# Nanobody design against a Butyricicoccus C_GCAxxG_C_C family protein

Target, a C_GCAxxG_C_C family protein from Butyricicoccus: MLKERATEYYNNGYNCAETIIRAANDEYRLGLTEEAMKLCGGFGGGMGCGKACGALCGGISAISAKLIDTKAHETPELRADCTRLVAAFNRILGDTECKNLKAKYYSGSGCLETVLLGCEALESVME

Starting nanobody (numbered sequentially along the chain): EVQLVESGGGLVQAGGSLRLSCVASGITIEDYSTAWYRQPPGNERDWVATIVSRFKVYADSVKGRFTVSRDNAKNTLYLQMNSLEPEDTATYYCWDFFNQIWGQGTLVTVSS

Predicted structure:
């Protein structure tokens, strides 16, 4: 289950982007290597500046890994699925920006609530 | 100072039930991610359940048998353990994510 996997990763010290891509890799059998998943680490903290949510960026990375065979531009369903994920984030979480989401959900759990809501959004796309 | 104190452990026969309690001080449990872990004899500490906001999340091995909950007025986290099996024998720990603090643990022994 995606939320259970994400909980374990986040509690083990991974940031929100790392948590999502690792949990998705396990859940959806994306075949990502450790080196590939490291690429998501920099998306934490809204790319270090409170912008795009790291959990959202991790989800975008998961969609890319699932759908792209060779080139993003030659993957016609990619844009639609990424757009659906952003829409799901807005519907379920109310925003896509890290600073705004922290204002809503950050607590003594860190960003775990945002991560779990992000799991619900990603599940709605990855079916 | 943050403290977590577990209680409610003991000896129980397989198929039985126990309720563990974790009383917190120095944090408001409603606002924090708290979790139950367990350490079977001679093994590593394993995640059991987490409660955060409206989410209750369980390890596969306990899903359907264990329920995590909290009483905000008492600042207490609970673990209701039903249909206990000998494999559930472990020291059970309460853990606070933010402060990285463990309780002292409470021993649960499930006999055949």
């Amino acid at each position: 289950m995606l939320k259970e996997r994400a909980t374990e990763y986040y509690n083990n010290g991974y940031n929100c982007a790392e948590t999502i891509i690792r949990a998705a890799n396990d859940e959806y059998r994306l075949g990502l290597t450790e080196e590939a998943m490291k690429l998501c680490g920099g998306f934490g903290g809204g790319m270090g500046c409170g912008k795009a949510c790291g959990a959202l960026c991790g989800g975008i990375s998961a969609i890319s890994a699932k759908l792209i065979d060779t080139k993003a531009h030659e993957t016609p369903e990619l844009r639609a699925d990424c757009t659906r994920l952003v829409a799901a984030f807005n519907r379920i979480l109310g925003d896509t920006e890290c600073k705004n989401l922290k204002a809503k959900y950050y607590s003594g759990s860190g960003c775990l609530e945002t991560v779990l809501l992000g799991c619900e959004a990603l599940e709605s796309v990855m079916e | 100072e943050v403290q977590l104190v577990e209680s409610g452990g003991g000896l129980v026969q397989a198929g039985g039930s126990l309720r563990l309690s974790c009383v917190a001080s120095g944090i408001t449990i409603e606002d924090y991610s708290t979790a139950w872990y367990r350490q079977p004899p001679g093994n590593e500490r394993d995640w059991v359940a987490t409660i955060v906001s409206r989410f209750k999340v369980y390890a596969d091995s306990v899903k359907g048998r264990f329920t995590v909950s909290r009483d905000n007025a008492k600042n207490t986290l609970y673990l209701q353990m039903n249909s206990l099996e000998p494999e559930d024998t472990a020291t059970y720990y309460c853990w606070d994510f933010f402060n990285q603090i463990w309780g002292q643990g409470t021993l649960v022994t499930v006999s055949s």

All structures were computed, and every effect came from comparing predicted interfaces rather than from measurement.

Mutant 1. Following S33A in CDR1, the target was predicted to be bound far worse than by the starting design. The binder's S33 had rested against S109 in a target loop, and with alanine the complex could not be modelled reliably. The swap removed only a hydroxyl, which suggested that a small polar group mattered beside this loop.

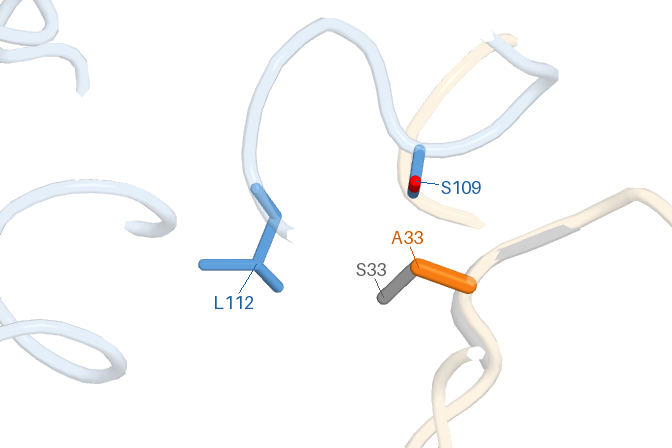
S33A beside target S109 and L112, with the old side chain in gray, the new one in orange and target residues in blue. In every panel, a dashed line is a polar contact in that particular model; the text follows the consensus of the predictions, so the two can differ.

Mutant 2. Owing to S53T in CDR2, the modelled complex weakened. Threonine kept the serine's hydrogen bond and packing with target E113, but the neighboring binder residue R54 lost its salt bridge to target E120. The added methyl group may have nudged the loop enough to break that pair.

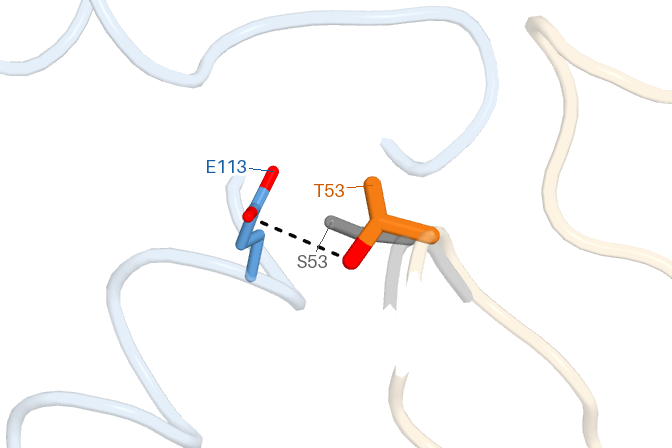
S53T with target E113.

Mutant 3. The CDR2 swap F55Y was classed as strongly affinity-reducing in the prediction. F55 had lain against target K3, L116, L117 and E120, whereas the tyrosine mutant found no dependable placement. A site lined by two leucines probably offered an added hydroxyl little room or no suitable partner.

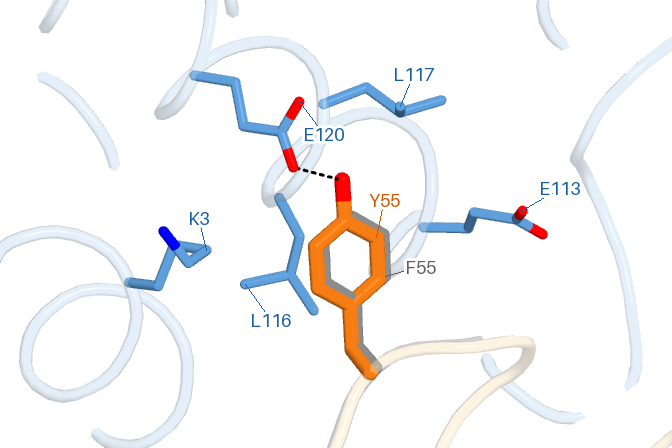
F55Y among target K3, E113, L116, L117 and E120.

Mutant 4. The interaction made by the F98I variant was predicted to lose strength against the starting design. F98, in CDR3, had packed against target G108, and its replacement left the binding geometry uncertain. Glycine leaves the backbone exposed, and a flat ring may cover such a surface better than a branched chain.

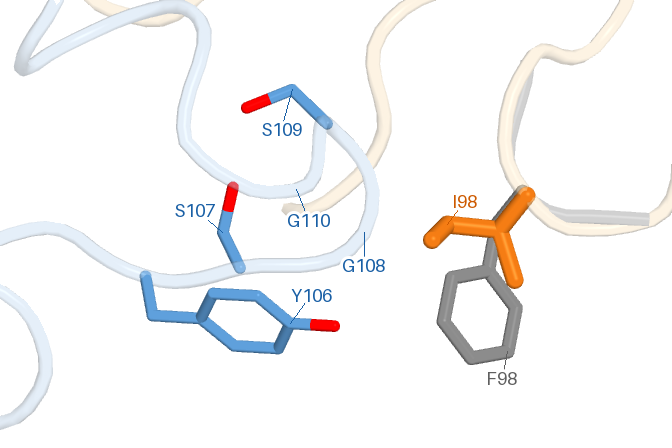
F98I next to target residues Y106 through G110.

Mutant 5. For T50Q in CDR2, the predicted result was a gain in binding over the starting design. Glutamine kept the threonine's contact with target T7, and its longer, amide-tipped side chain added a hydrogen bond to target N11. The binder's framework Y37 also gained a hydrogen bond to N11, while its V52 picked up target E113 and L116. Giving N11 two polar partners plausibly seated the nanobody better on that helix. This mutant became the best design so far.

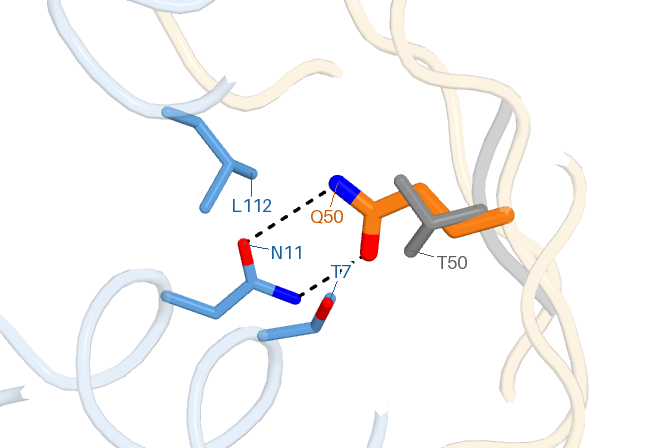
T50Q with target T7, N11 and L112.

Mutant 6. Following V52Y in CDR2, the target was expected to be bound far worse than by the best design so far. The valine had fitted against target L112, E113 and L116, and no trustworthy complex emerged with tyrosine. The large ring was probably too much for a space that suited a compact hydrophobic residue.

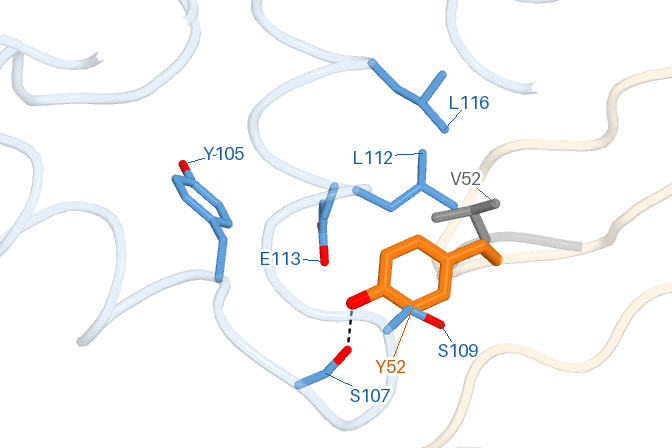
V52Y among target Y105, S107, S109, L112, E113 and L116.

Mutant 7. Owing to S53K, the computed complex strengthened. Lysine gave up the serine's hydrogen bond to target E113 but still packed against that residue. A positive charge near the glutamate may have helped, although no salt bridge between them was seen. The swap was carried forward alongside T50Q.

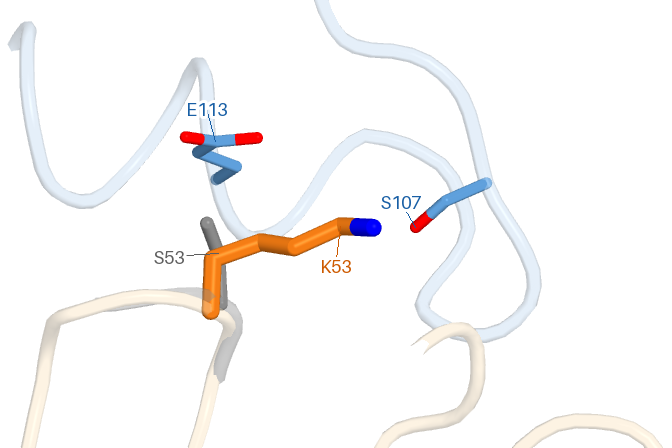
S53K with target S107 and E113.

Mutant 8. F55R was predicted to be sharply affinity-reducing. The phenylalanine's packing on target K3, L116, L117 and E120 gave way to a complex with no well-defined arrangement. Arginine could in principle pair with E120, but its charge was probably a poor match for the leucines and the nearby lysine.

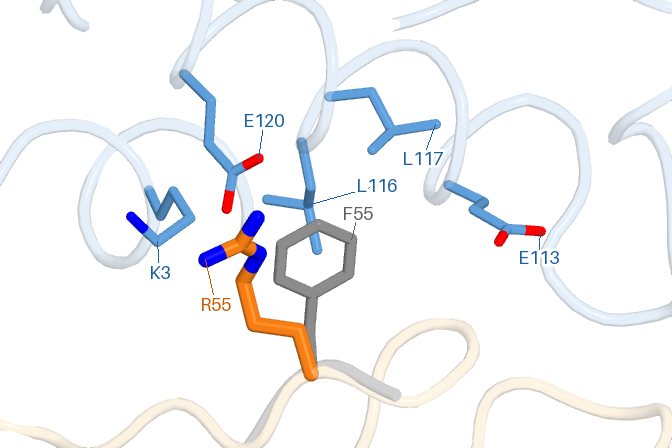
F55R, laid onto the earlier design's pose, with target K3, E113, L116, L117 and E120.

Mutant 9. In the model, the interaction made by the F97H variant lost strength against the best design so far. F97, in CDR3, had touched target Y10, N11 and S109; histidine kept the first two and lost S109. The smaller, more polar ring apparently could not span the gap between the target's helix and its loop.

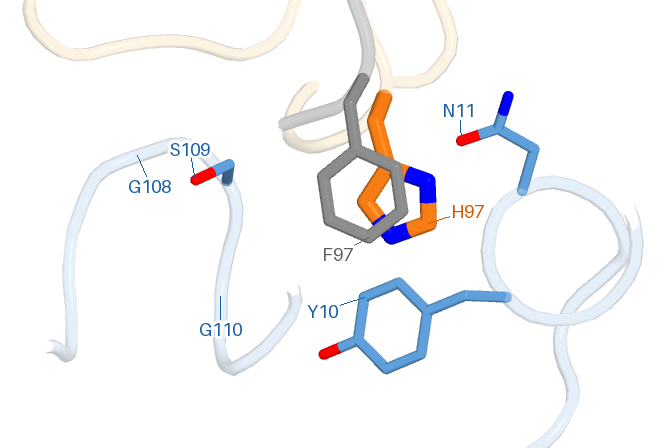
F97H with target Y10, N11 and G108 through G110.

Mutant 10. For W95Y in CDR3, the computed result was a large loss of binding. Tryptophan had packed on target N11, while tyrosine made no lasting contact with the target. Elsewhere in the binder, Y37 lost its hydrogen bond to N11, W47 lost target E4 and Q50 lost target T7. A new backbone hydrogen bond from binder S33 to target S109 and a contact from binder V57 to target K3 did not compensate. The bulky indole seemed to support the whole patch facing this helix.

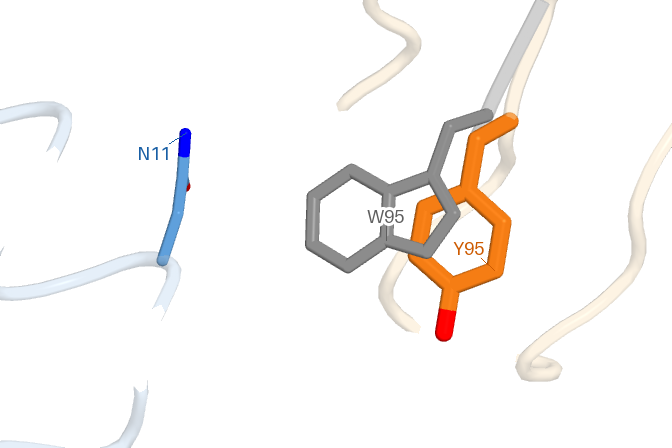
W95Y with target N11.

Mutant 11. Following F55E, predicted binding fell far below that of the best design so far. The ring had covered target K3, L116, L117 and E120, and the glutamate mutant could not be docked with any certainty. A carboxylate would be costly to bury against leucines and might also be repelled by E120.

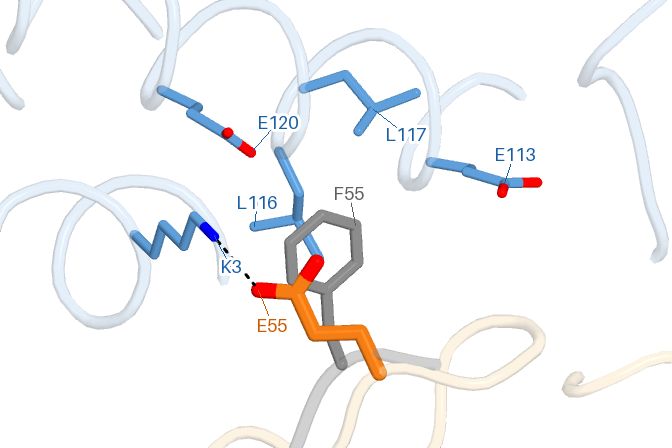
F55E among target K3, E113, L116, L117 and E120.

Mutant 12. Owing to V57L in CDR2, the predicted complex strengthened. In the best design so far, valine had reached target E4 and T7. Leucine kept both and added K3 and L116, so its extra length appeared to fill nonpolar space between two target helices. The swap was retained with T50Q and S53K.

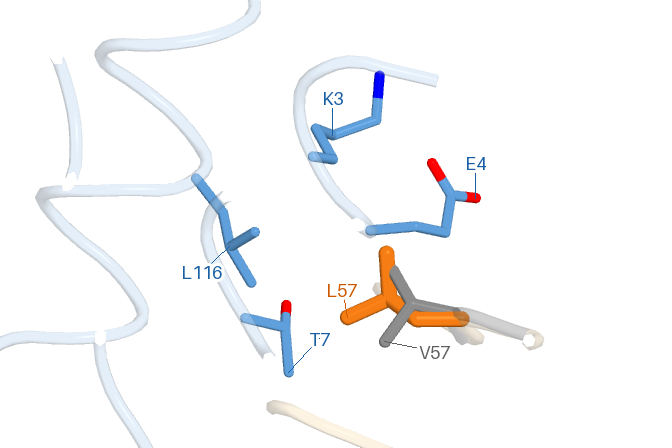
V57L with target K3, E4, T7 and L116.

Mutant 13. The CDR2 swap K56I was classed as affinity-neutral in the prediction. Neither lysine nor isoleucine held a persistent contact with the target, which probably explained the tolerance. The binder's L57 lost its contact with target K3 at no evident cost. K56 was kept.

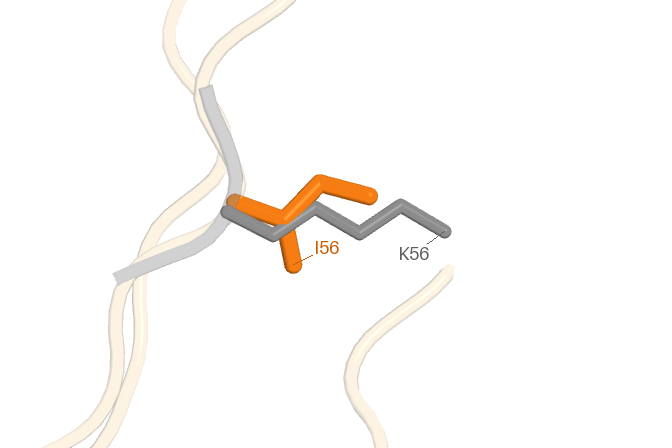
K56I, with no target residue close enough to be drawn.

Mutant 14. The interaction made by the F55L variant was predicted to lose much of its strength. Leucine touched only target L116, giving up the phenylalanine's contacts with K3, L117 and E120. Hydrophobicity alone therefore seemed insufficient, and the site appeared to need the breadth of the ring as well.

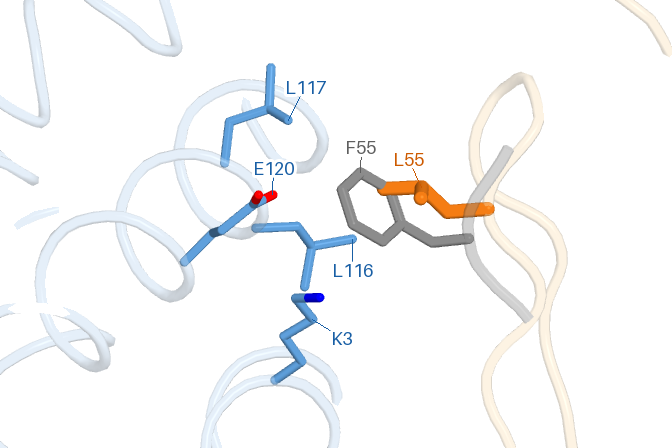
F55L with target K3, L116, L117 and E120.

Mutant 15. For Y32F in CDR1, the predicted result was binding on a par with the best design so far. Both rings packed against target G108, which suggested that the hydroxyl contributed little. The swap was not adopted.

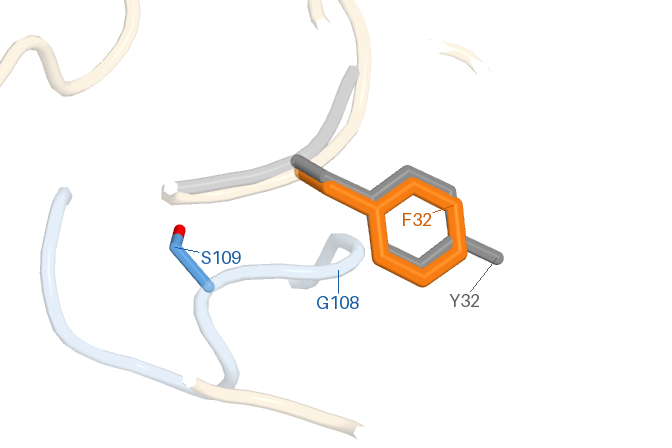
Y32F beside target G108 and S109.

Mutant 16. Following F98V, the target was expected to be bound far worse than by the best design so far. Valine still touched target G108, but the binder's Y37 lost its hydrogen bond to target N11, W95 came away from N11, and F97 from target Y10. Together with F98I, this suggested that the ring helped position CDR3 and its neighbors in a way that branched aliphatic residues could not.

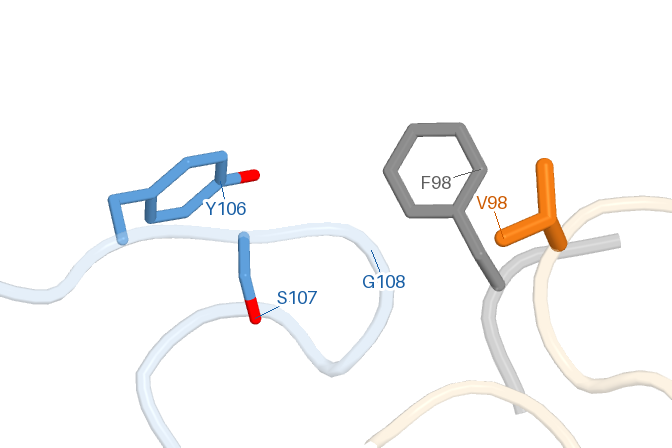
F98V with target Y106, S107 and G108.

Mutant 17. Owing to F55N, the modelled complex weakened. Asparagine formed a hydrogen bond to target K3 and kept the contact with L116, but lost L117 and E120. That bond may explain why the drop was less severe than for the other swaps at this position, though it did not replace the ring's packing.

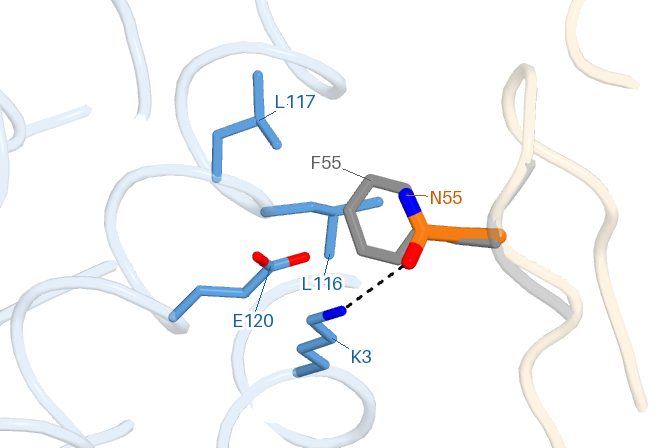
F55N with target K3, L116, L117 and E120.

Mutant 18. F97Y was predicted to be affinity-neutral. Tyrosine reproduced the phenylalanine's contacts with target Y10, N11 and S109, including the one histidine had lost. The position seemed to need a ring of this size while tolerating a hydroxyl. F97 stayed in place.

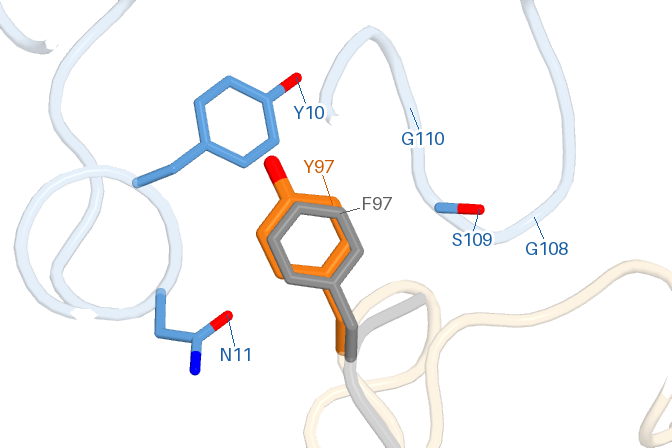
F97Y with target Y10, N11 and G108 through G110.

Mutant 19. The interaction made by the Y58F variant kept the computed strength of the best design so far. Either residue at this CDR2 position only grazed target M1 and E4, so the hydroxyl probably had little to do at the interface. The swap was not carried forward.

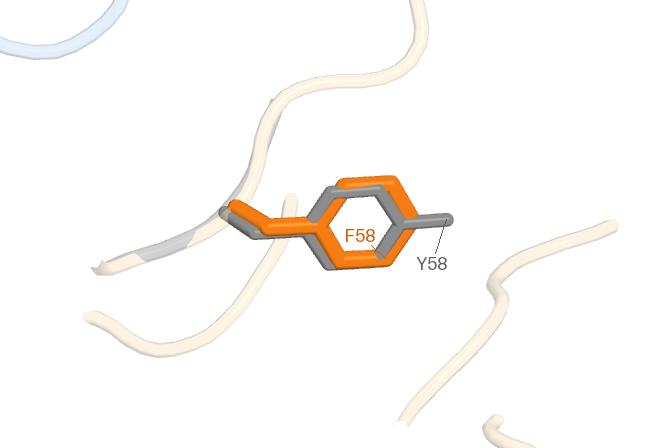
Y58F, with no target residue near enough to be shown.

The best design overall was mutant 12, which combined T50Q, S53K and V57L. It was predicted to bind far better than the starting nanobody, and its interface was modelled with confidence.

Final sequence: EVQLVESGGGLVQAGGSLRLSCVASGITIEDYSTAWYRQPPGNERDWVAQIVKRFKLYADSVKGRFTVSRDNAKNTLYLQMNSLEPEDTATYYCWDFFNQIWGQGTLVTVSS

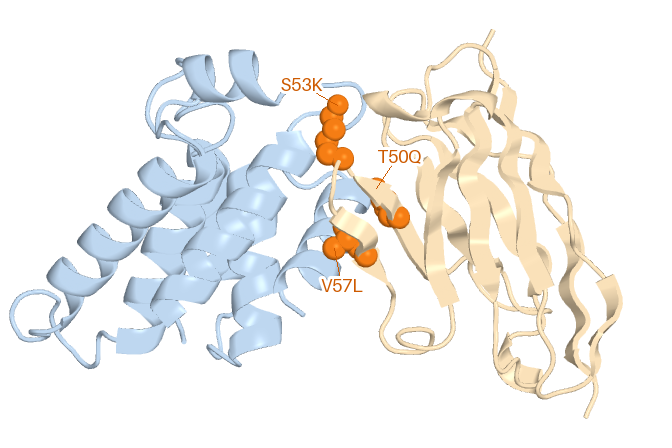
The whole final complex, with the target in pale blue, the binder in pale orange and the side chains that differ from the start as orange spheres.

The predictions favored a binder that covered two target helices and the loop around G108. Along the helix running from target K3 to N11, they favored a long polar side chain at binder position 50, where glutamine joined Y37 in hydrogen bonding to N11. Tryptophan at 95 packed on the same asparagine, framework W47 covered target E4, T7 and E8, and leucine at 57 reached across to the other helix.

On that helix, from target L112 to E120, the preferred binder residues were a compact valine at 52, lysine at 53 against E113, and phenylalanine at 55 over L116 and L117, with R54 forming a salt bridge to E120. Position 55 was the most thoroughly tested, and tyrosine, leucine, asparagine and residues of either charge all lowered predicted binding.

At the target loop, the models favored serine at binder position 33, phenylalanine at 98, and either phenylalanine or tyrosine at 32 and 97, while the backbone of binder D31 hydrogen bonded to that of target G108. Positions 56 and 58 tolerated the swaps tried. The predictions argued against smaller side chains at 33, 95, 97 and 98, a bulky ring at 52, threonine at 53, and any of the tested replacements for F55.